The surface this binder covers lies on a DUF3194 domain-containing protein from Natrialbaceae. It is a helix lined with acidic side chains, next to a strand that carries an aspartate and a tryptophan. No experiment stands behind what we say here: the structures and every verdict on binding come from computation.

Here is the target: MEFTVSRAGTTLVTLHGGADATACDDAGDELADTLASLEADGPVLDWSVDDTDIYEHPTAPFDPYTITVTFTITISVEAEDEATAADIGASVIDDTLATADVETVSYSSPPTASAA

And here is the starting binder, a 64-residue minibinder: SRRARRRRAHELFEGVKEVARTGSLGELLRRYEAFEAEFADDPDSKAQYYLRRARRLVRRKAAQ

The predicted pose of the binder on its target:
Amino acid sequence: MEFTVSRAGTTLVTLHGGADATACDDAGDELADTLASLEADGPVLDWSVDDTDIYEHPTAPFDPYTITVTFTITISVEAEDEATAADIGASVIDDTLATADVETVSYSSPPTASAA
Amino acid sequence: SRRARRRRAHELFEGVKEVARTGSLGELLRRYEAFEAEFADDPDSKAQYYLRRARRLVRRKAAQ
């Protein structure tokens, strides 16, 4: 039986940039490009970049910004029921993000499974 | 279908992004305006995200 599994979380993106707003935009766009590539080539059915916020401003010349990027990701899994789908989906989401080098992921929701 | 329209929006956005990197402001504006004309009223949040991103590219290039 096919299920969709969704999860929301945050990641930290480090980049050198000019202004606060530009750094936030660029960090969100970097994650969006990564998630779009996973949609083209992997199990990702949908994604969104939901928010960006400055985690740490540069503290010295040439130091980077660190930006918290909030996202949602949805994948497809085959399972016997919702509970099993949620467990499988959580593992697939972890592996997919790790393979794409999405670092410092912190999930804000448990996996939510729905029959497709 | 909604999926097909999302792919179309992404494709148009990729064209805008390439012209922003390599082309003139005039070419960028033509690409952006065509994209906006097709998708301005599309209810899909991802299409709207790509439009906002394209608009930022126009603004940055105009500021150069």

The binder meets the target with its first and third helices. Each step edits the running best and is judged against it.

## Step 1: positions 6 and 11

We begin in the binder's first helix, changing arginine 6 to tyrosine and glutamate 11 to serine. Arg6 forms a salt bridge with target Asp46, while Glu11 has no lasting partner on the target.

The variant ranks far lower, and we keep the starting design. No reliable bound structure emerges. Losing the salt bridge is a plausible cause, though we cannot separate the two edits.

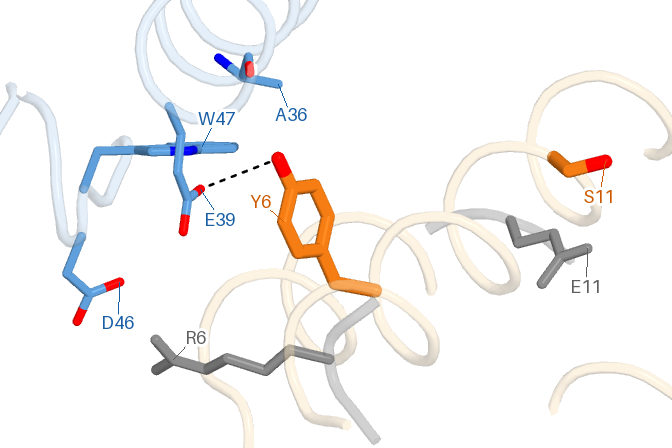
Arginine 6 to tyrosine and glutamate 11 to serine near target Ala36, Glu39, Asp46 and Trp47, with old side chains gray, new ones orange and target residues blue. The close-ups each come from a single predicted structure, whose polar contacts are dashed; the text follows the consensus of the predictions, so the two can differ.

## Step 2: position 60

Next comes arginine 60 to tyrosine, late in the third helix, where the arginine pairs with target Asp26.

This underperforms badly in silico and is dropped. The binder can no longer be placed with confidence, perhaps because a neutral ring cannot replace a charge pair.

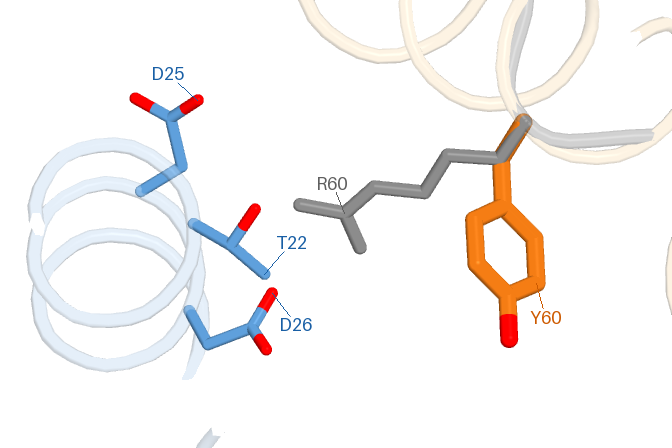
Arginine 60 to tyrosine, overlaid on the earlier pose, by target Thr22, Asp25 and Asp26.

## Step 3: position 60

At the same site we try arginine 60 to histidine, again replacing the partner of target Asp26.

The edit is predicted to diminish binding, so Arg60 stays. His60 makes no consistent contact with the target. It is shorter and mostly uncharged, which probably leaves the aspartate out of reach.

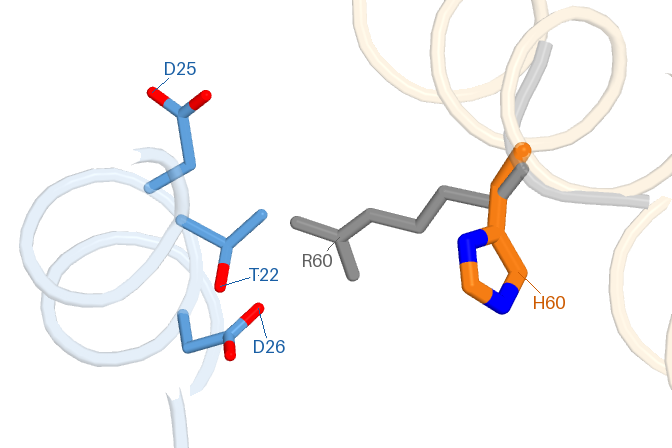
Arginine 60 to histidine, with target Thr22, Asp25 and Asp26.

## Step 4: positions 50 and 53

In the middle of the third helix, we change tyrosine 50 to asparagine and arginine 53 to methionine. Tyr50 grazes target Ala36 and Trp47. Arg53 lies against target Asp29 and bridges to both it and Asp33.

The pair ranks much lower and is discarded, with no trustworthy pose to inspect. Methionine keeps a long side chain but no charge, a likely problem between two aspartates, although the lost ring may matter too.

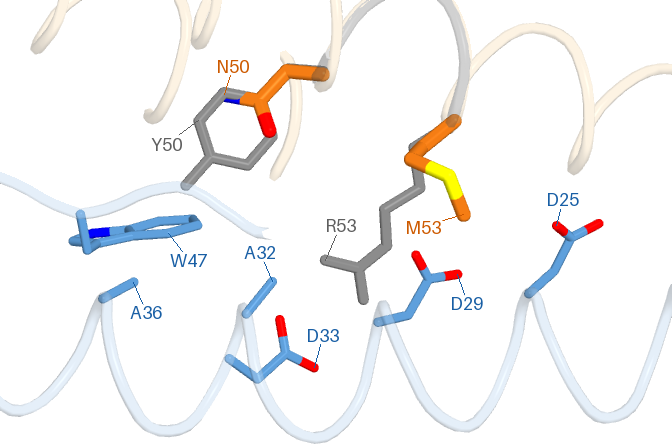
Arginine 53 to methionine and tyrosine 50 to asparagine, overlaid on the earlier pose, near target Asp29, Asp33, Ala36 and Trp47.

## Step 5: positions 6 and 49

Now we take arginine 6 to phenylalanine and tyrosine 49 to arginine. Arg6 is the partner of target Asp46, and Tyr49 hydrogen-bonds to target Asp29 while resting on Ala32.

Predicted binding falls sharply, and neither edit is kept. The binder finds no convincing placement. Either edit could be responsible, but simply moving a positive charge elsewhere on this acidic surface does not seem to work.

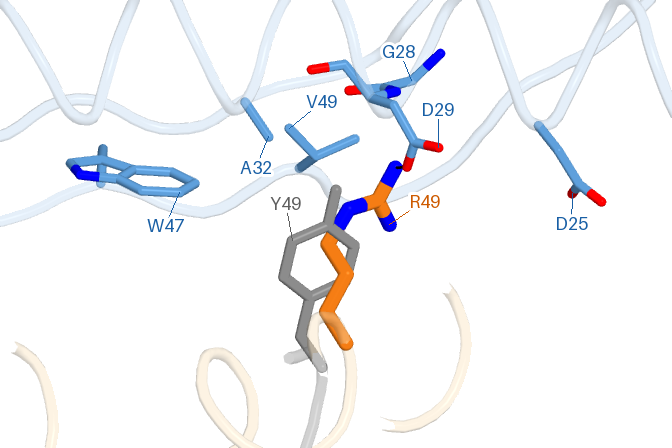
Tyrosine 49 to arginine among target Asp29, Ala32, Trp47 and Val49.

## Step 6: positions 6 and 49

The same positions change from arginine 6 to lysine and from tyrosine 49 to leucine, replacing the residues that touch target Asp46, Asp29 and Ala32.

This variant underperforms in silico, and the running best stands. Lys6 holds no steady contact despite its charge, and Leu49 leans on target Trp47 instead of the helix. Arginine's reach and tyrosine's hydroxyl may both be missed.

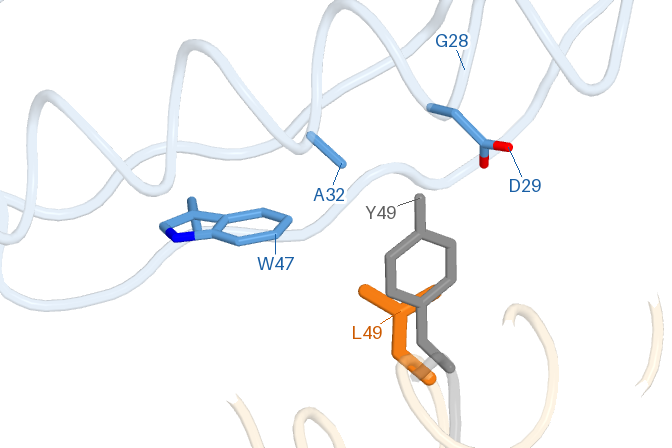
Tyrosine 49 to leucine, with target Asp29, Ala32 and Trp47.

## Step 7: positions 50 and 53

Here the edits are tyrosine 50 to leucine and arginine 53 to glutamate. Tyr50 lightly touches target Ala36 and Trp47, and Arg53 spans Asp29 and Asp33.

The result ranks far below the running best and is set aside. The modelled complex is too uncertain to read. A glutamate facing two aspartates should be repelled, though the leucine's share is unknown.

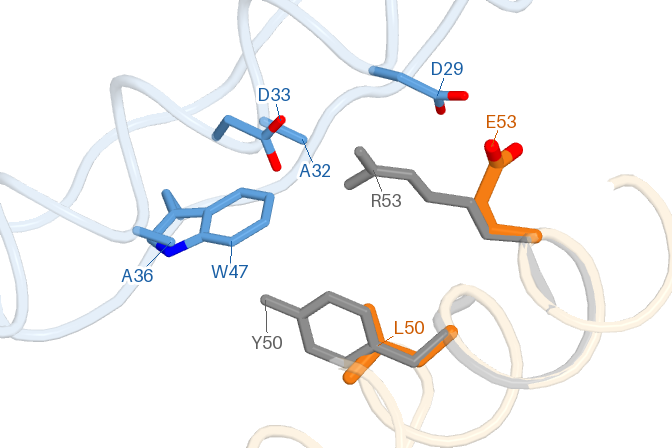
Arginine 53 to glutamate and tyrosine 50 to leucine, overlaid on the earlier pose, near target Asp29, Asp33 and Trp47.

## Step 8: position 49

We change only tyrosine 49 to histidine, replacing the ring that covers target Ala32 and bonds to Asp29.

The design ranks lower, so Tyr49 remains. His49 merely brushes target Ala32 and Trp47, and a new salt bridge from binder Arg60 to target Asp25 does not compensate. The site seems to favor a larger ring with a hydroxyl at its tip.

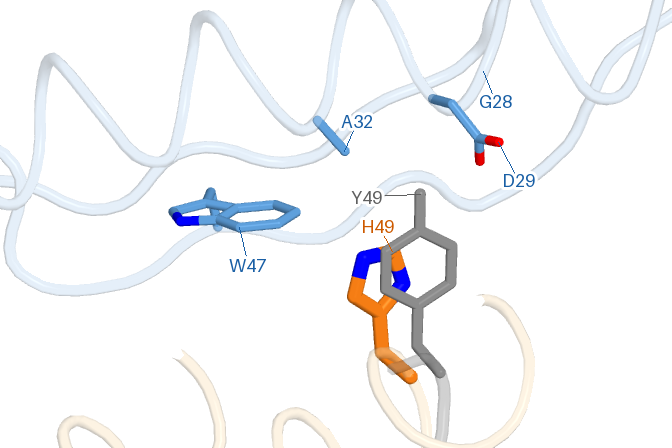
Tyrosine 49 to histidine beside target Asp29, Ala32 and Trp47.

## Step 9: positions 56 and 60

Further along the third helix, we change arginine 56 to glutamine and arginine 60 to glutamine. Arg56 rests on target Asp25 and pairs with Asp25 and Asp29, while Arg60 pairs with Asp26.

Together they are predicted to diminish binding greatly, and both are dropped. No dependable pose is found. Glutamine can hydrogen-bond, but this cluster of aspartates apparently calls for charge.

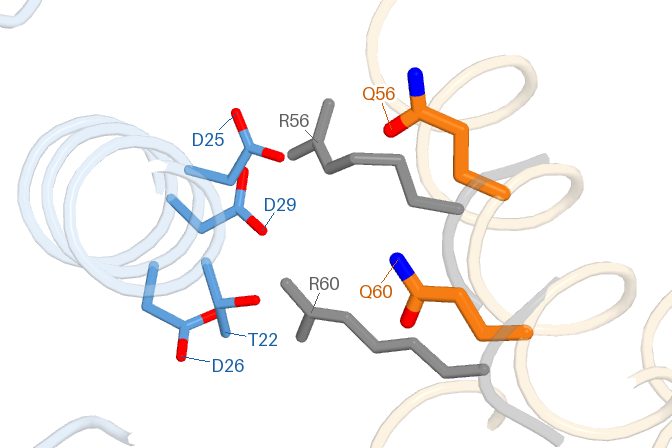
Arginine 56 to glutamine and arginine 60 to glutamine, facing target Asp25, Asp26 and Asp29.

## Step 10: position 19

Back in the first helix, we try valine 19 to alanine. The valine has no regular contact with the target.

The ranking is essentially unchanged, and we keep the valine. Ala19 makes no contact either, so the interface probably does not feel the smaller side chain.

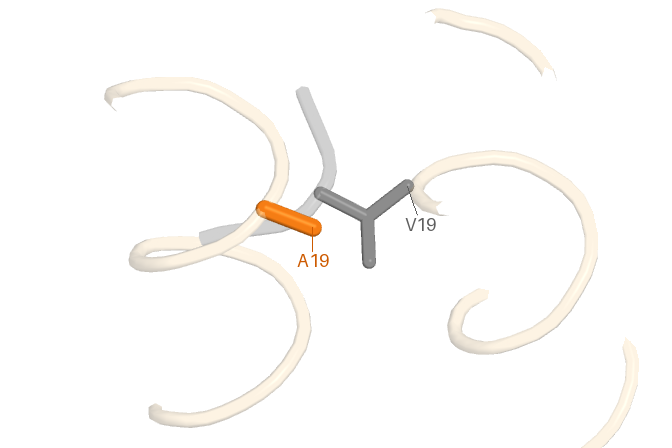
Valine 19 to alanine, with no target residue near enough to draw.

## Step 11: positions 6 and 46

We combine arginine 6 to phenylalanine with lysine 46 to glutamate. Both old residues bridge to target Asp46. Binder Lys46, near the start of the third helix, also pairs with target Glu39, lies against Trp47 and bonds to its backbone.

In silico, this underperforms by a wide margin and is rejected. We get no credible pose. Removing both partners of target Asp46 and adding an acid nearby probably turns attraction into repulsion.

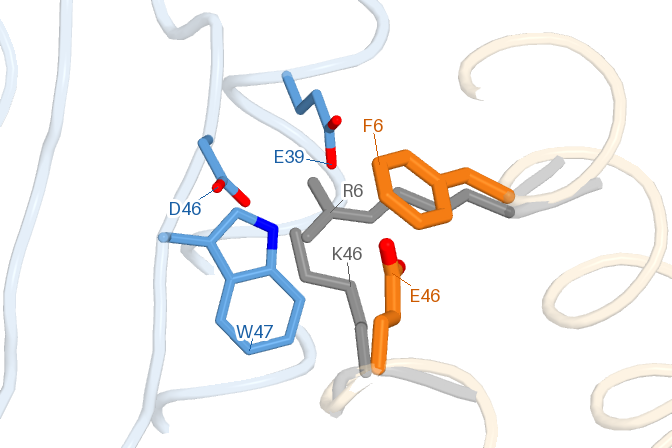
Lysine 46 to glutamate and arginine 6 to phenylalanine, overlaid on the earlier pose, by target Glu39, Asp46 and Trp47.

## Step 12: position 17

In the first helix, we change lysine 17 to arginine. The lysine forms a salt bridge with target Asp33.

This edit is predicted to boost binding, and the variant becomes the running best. Arg17 keeps the same bridge, so the contacts alone do not explain the gain. Its broader charged group may engage the carboxylate more easily.

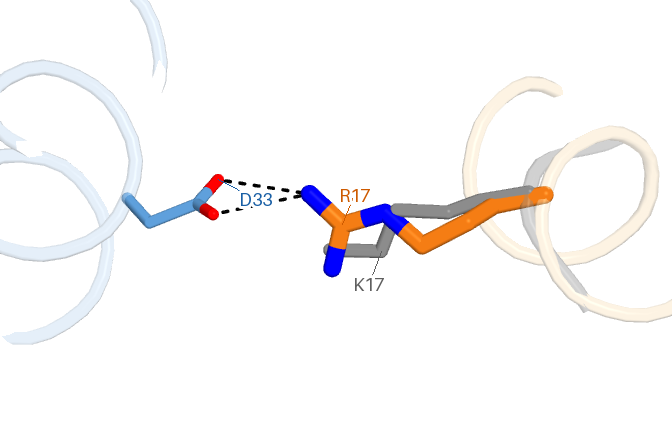
Lysine 17 to arginine opposite target Asp33.

## Step 13: position 46

With Arg17 in place, we try lysine 46 to glutamine. In this design, binder Lys46 pairs with target Asp46 and contacts Trp47 through both packing and a backbone hydrogen bond.

The variant ranks far lower and is not kept. Gln46 still touches Trp47 and hydrogen-bonds to target Glu39 and Asp46, but the binder shifts. Its Arg3 and Arg6 gain contacts around target Glu39 and Leu45, while Arg53, Arg56 and Arg60 lose bridges to Asp33, Asp29 and Asp26, respectively. That loosening along the target helix probably outweighs the gains.

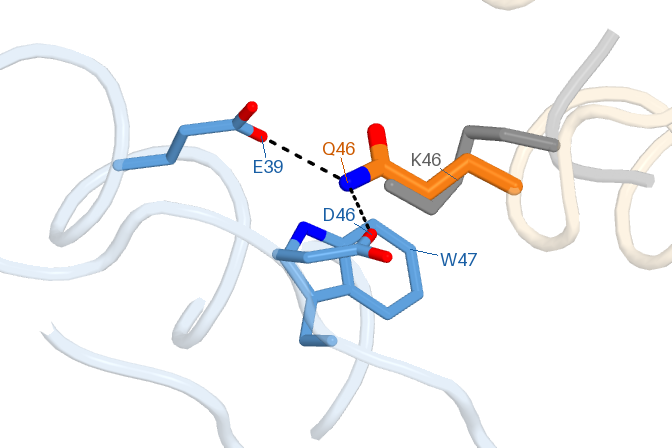
Lysine 46 to glutamine, with target Glu39, Asp46 and Trp47.

## Step 14: position 53

Now we change arginine 53 to glycine, removing the side chain that bridges target Asp29 and Asp33.

Predicted binding drops steeply, so Arg53 stays. The binder has no well-defined placement. Glycine can also destabilize a helix, but all the variants tried here share the loss of positive charge, which is the likely common cause.

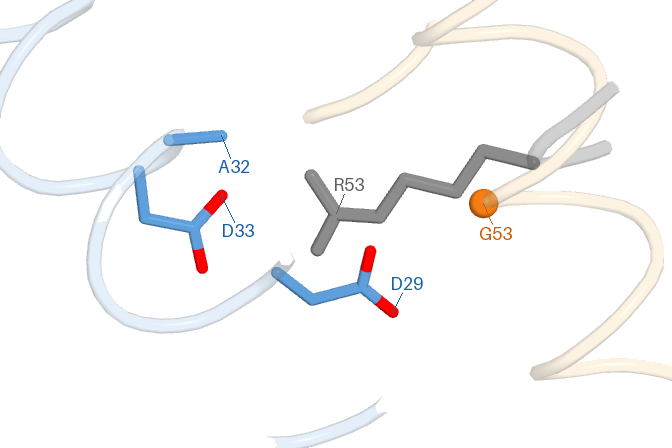
Arginine 53 to glycine near target Asp29, Ala32 and Asp33.

## Step 15: position 56

One turn along, we try arginine 56 to alanine. In the running best, this arginine lies against target Asp25 and pairs with Asp29.

The edit underperforms heavily in silico and is dropped. Ala56 makes no lasting contact. Since alanine suits a helix, the lost charge and reach are the likely explanation.

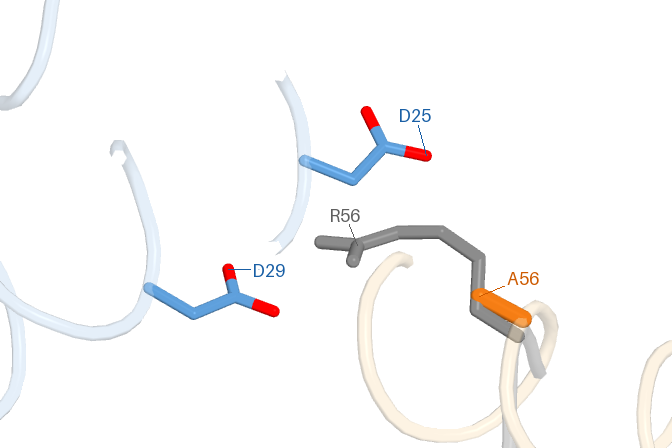
Arginine 56 to alanine, with target Asp25 and Asp29.

## Step 16: positions 10 and 46

We change histidine 10 to tyrosine and lysine 46 to proline. His10, in the first helix, only skims target Ala36. Binder Lys46 pairs with target Asp46, rests on Trp47 and bonds to its backbone.

This design far outperforms the running best in silico and takes its place. Tyr10 settles against target Ala36 and Glu39, hydrogen-bonding to the latter, and Pro46 sits on Trp47. Binder Arg2 now pairs with target Asp46, while Arg6 adds a bridge to Glu39 and a bond to the Leu45 backbone. The bridges from Arg17 to Asp33 and from Arg60 to Asp26 are lost.

Proline fits well in a helix's first turn, and the two rings may improve packing while the arginines take over the lysine's electrostatic role. Neither edit can be credited alone.

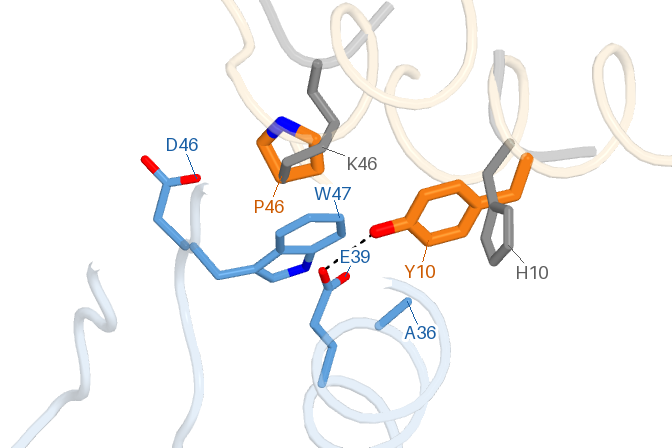
Lysine 46 to proline and histidine 10 to tyrosine, by target Ala36, Glu39, Asp46 and Trp47.

## What the target wants

The best design overall carries Tyr10, Arg17 and Pro46. It ranks far above the start, and its interface is confidently predicted.

Its sequence is: SRRARRRRAYELFEGVREVARTGSLGELLRRYEAFEAEFADDPDSPAQYYLRRARRLVRRKAAQ

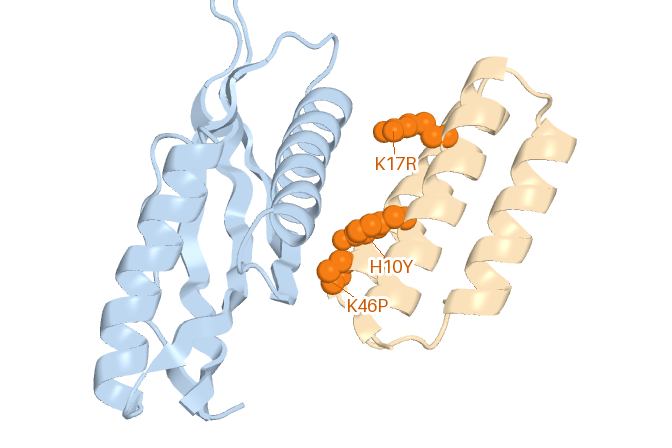
The final complex, with the target pale blue, the binder pale orange and the side chains that differ from the start as orange spheres.

The predictions favor a row of arginines at binder positions 53, 56 and 60, facing target Asp25, Asp29 and Asp33. Single edits support each of them. At the other end, binder Arg2 and Arg6 meet target Asp46, and Arg6 also reaches Glu39, though neither is tested alone. Arginine is preferred to lysine at position 17, even though that bridge does not persist.

Between these charges, the predictions favor rings. Binder Tyr49 covers target Ala32, Trp47 and Val49 and bonds to Asp29, while Tyr50 touches Trp47 and bonds to Asp33. Tyr10 over Ala36 and Glu39, and Pro46 on Trp47, are favored as a pair.

They argue against neutralizing the third helix's interface arginines, shrinking Tyr49, putting glutamine at position 46, or pointing acids at this already acidic surface.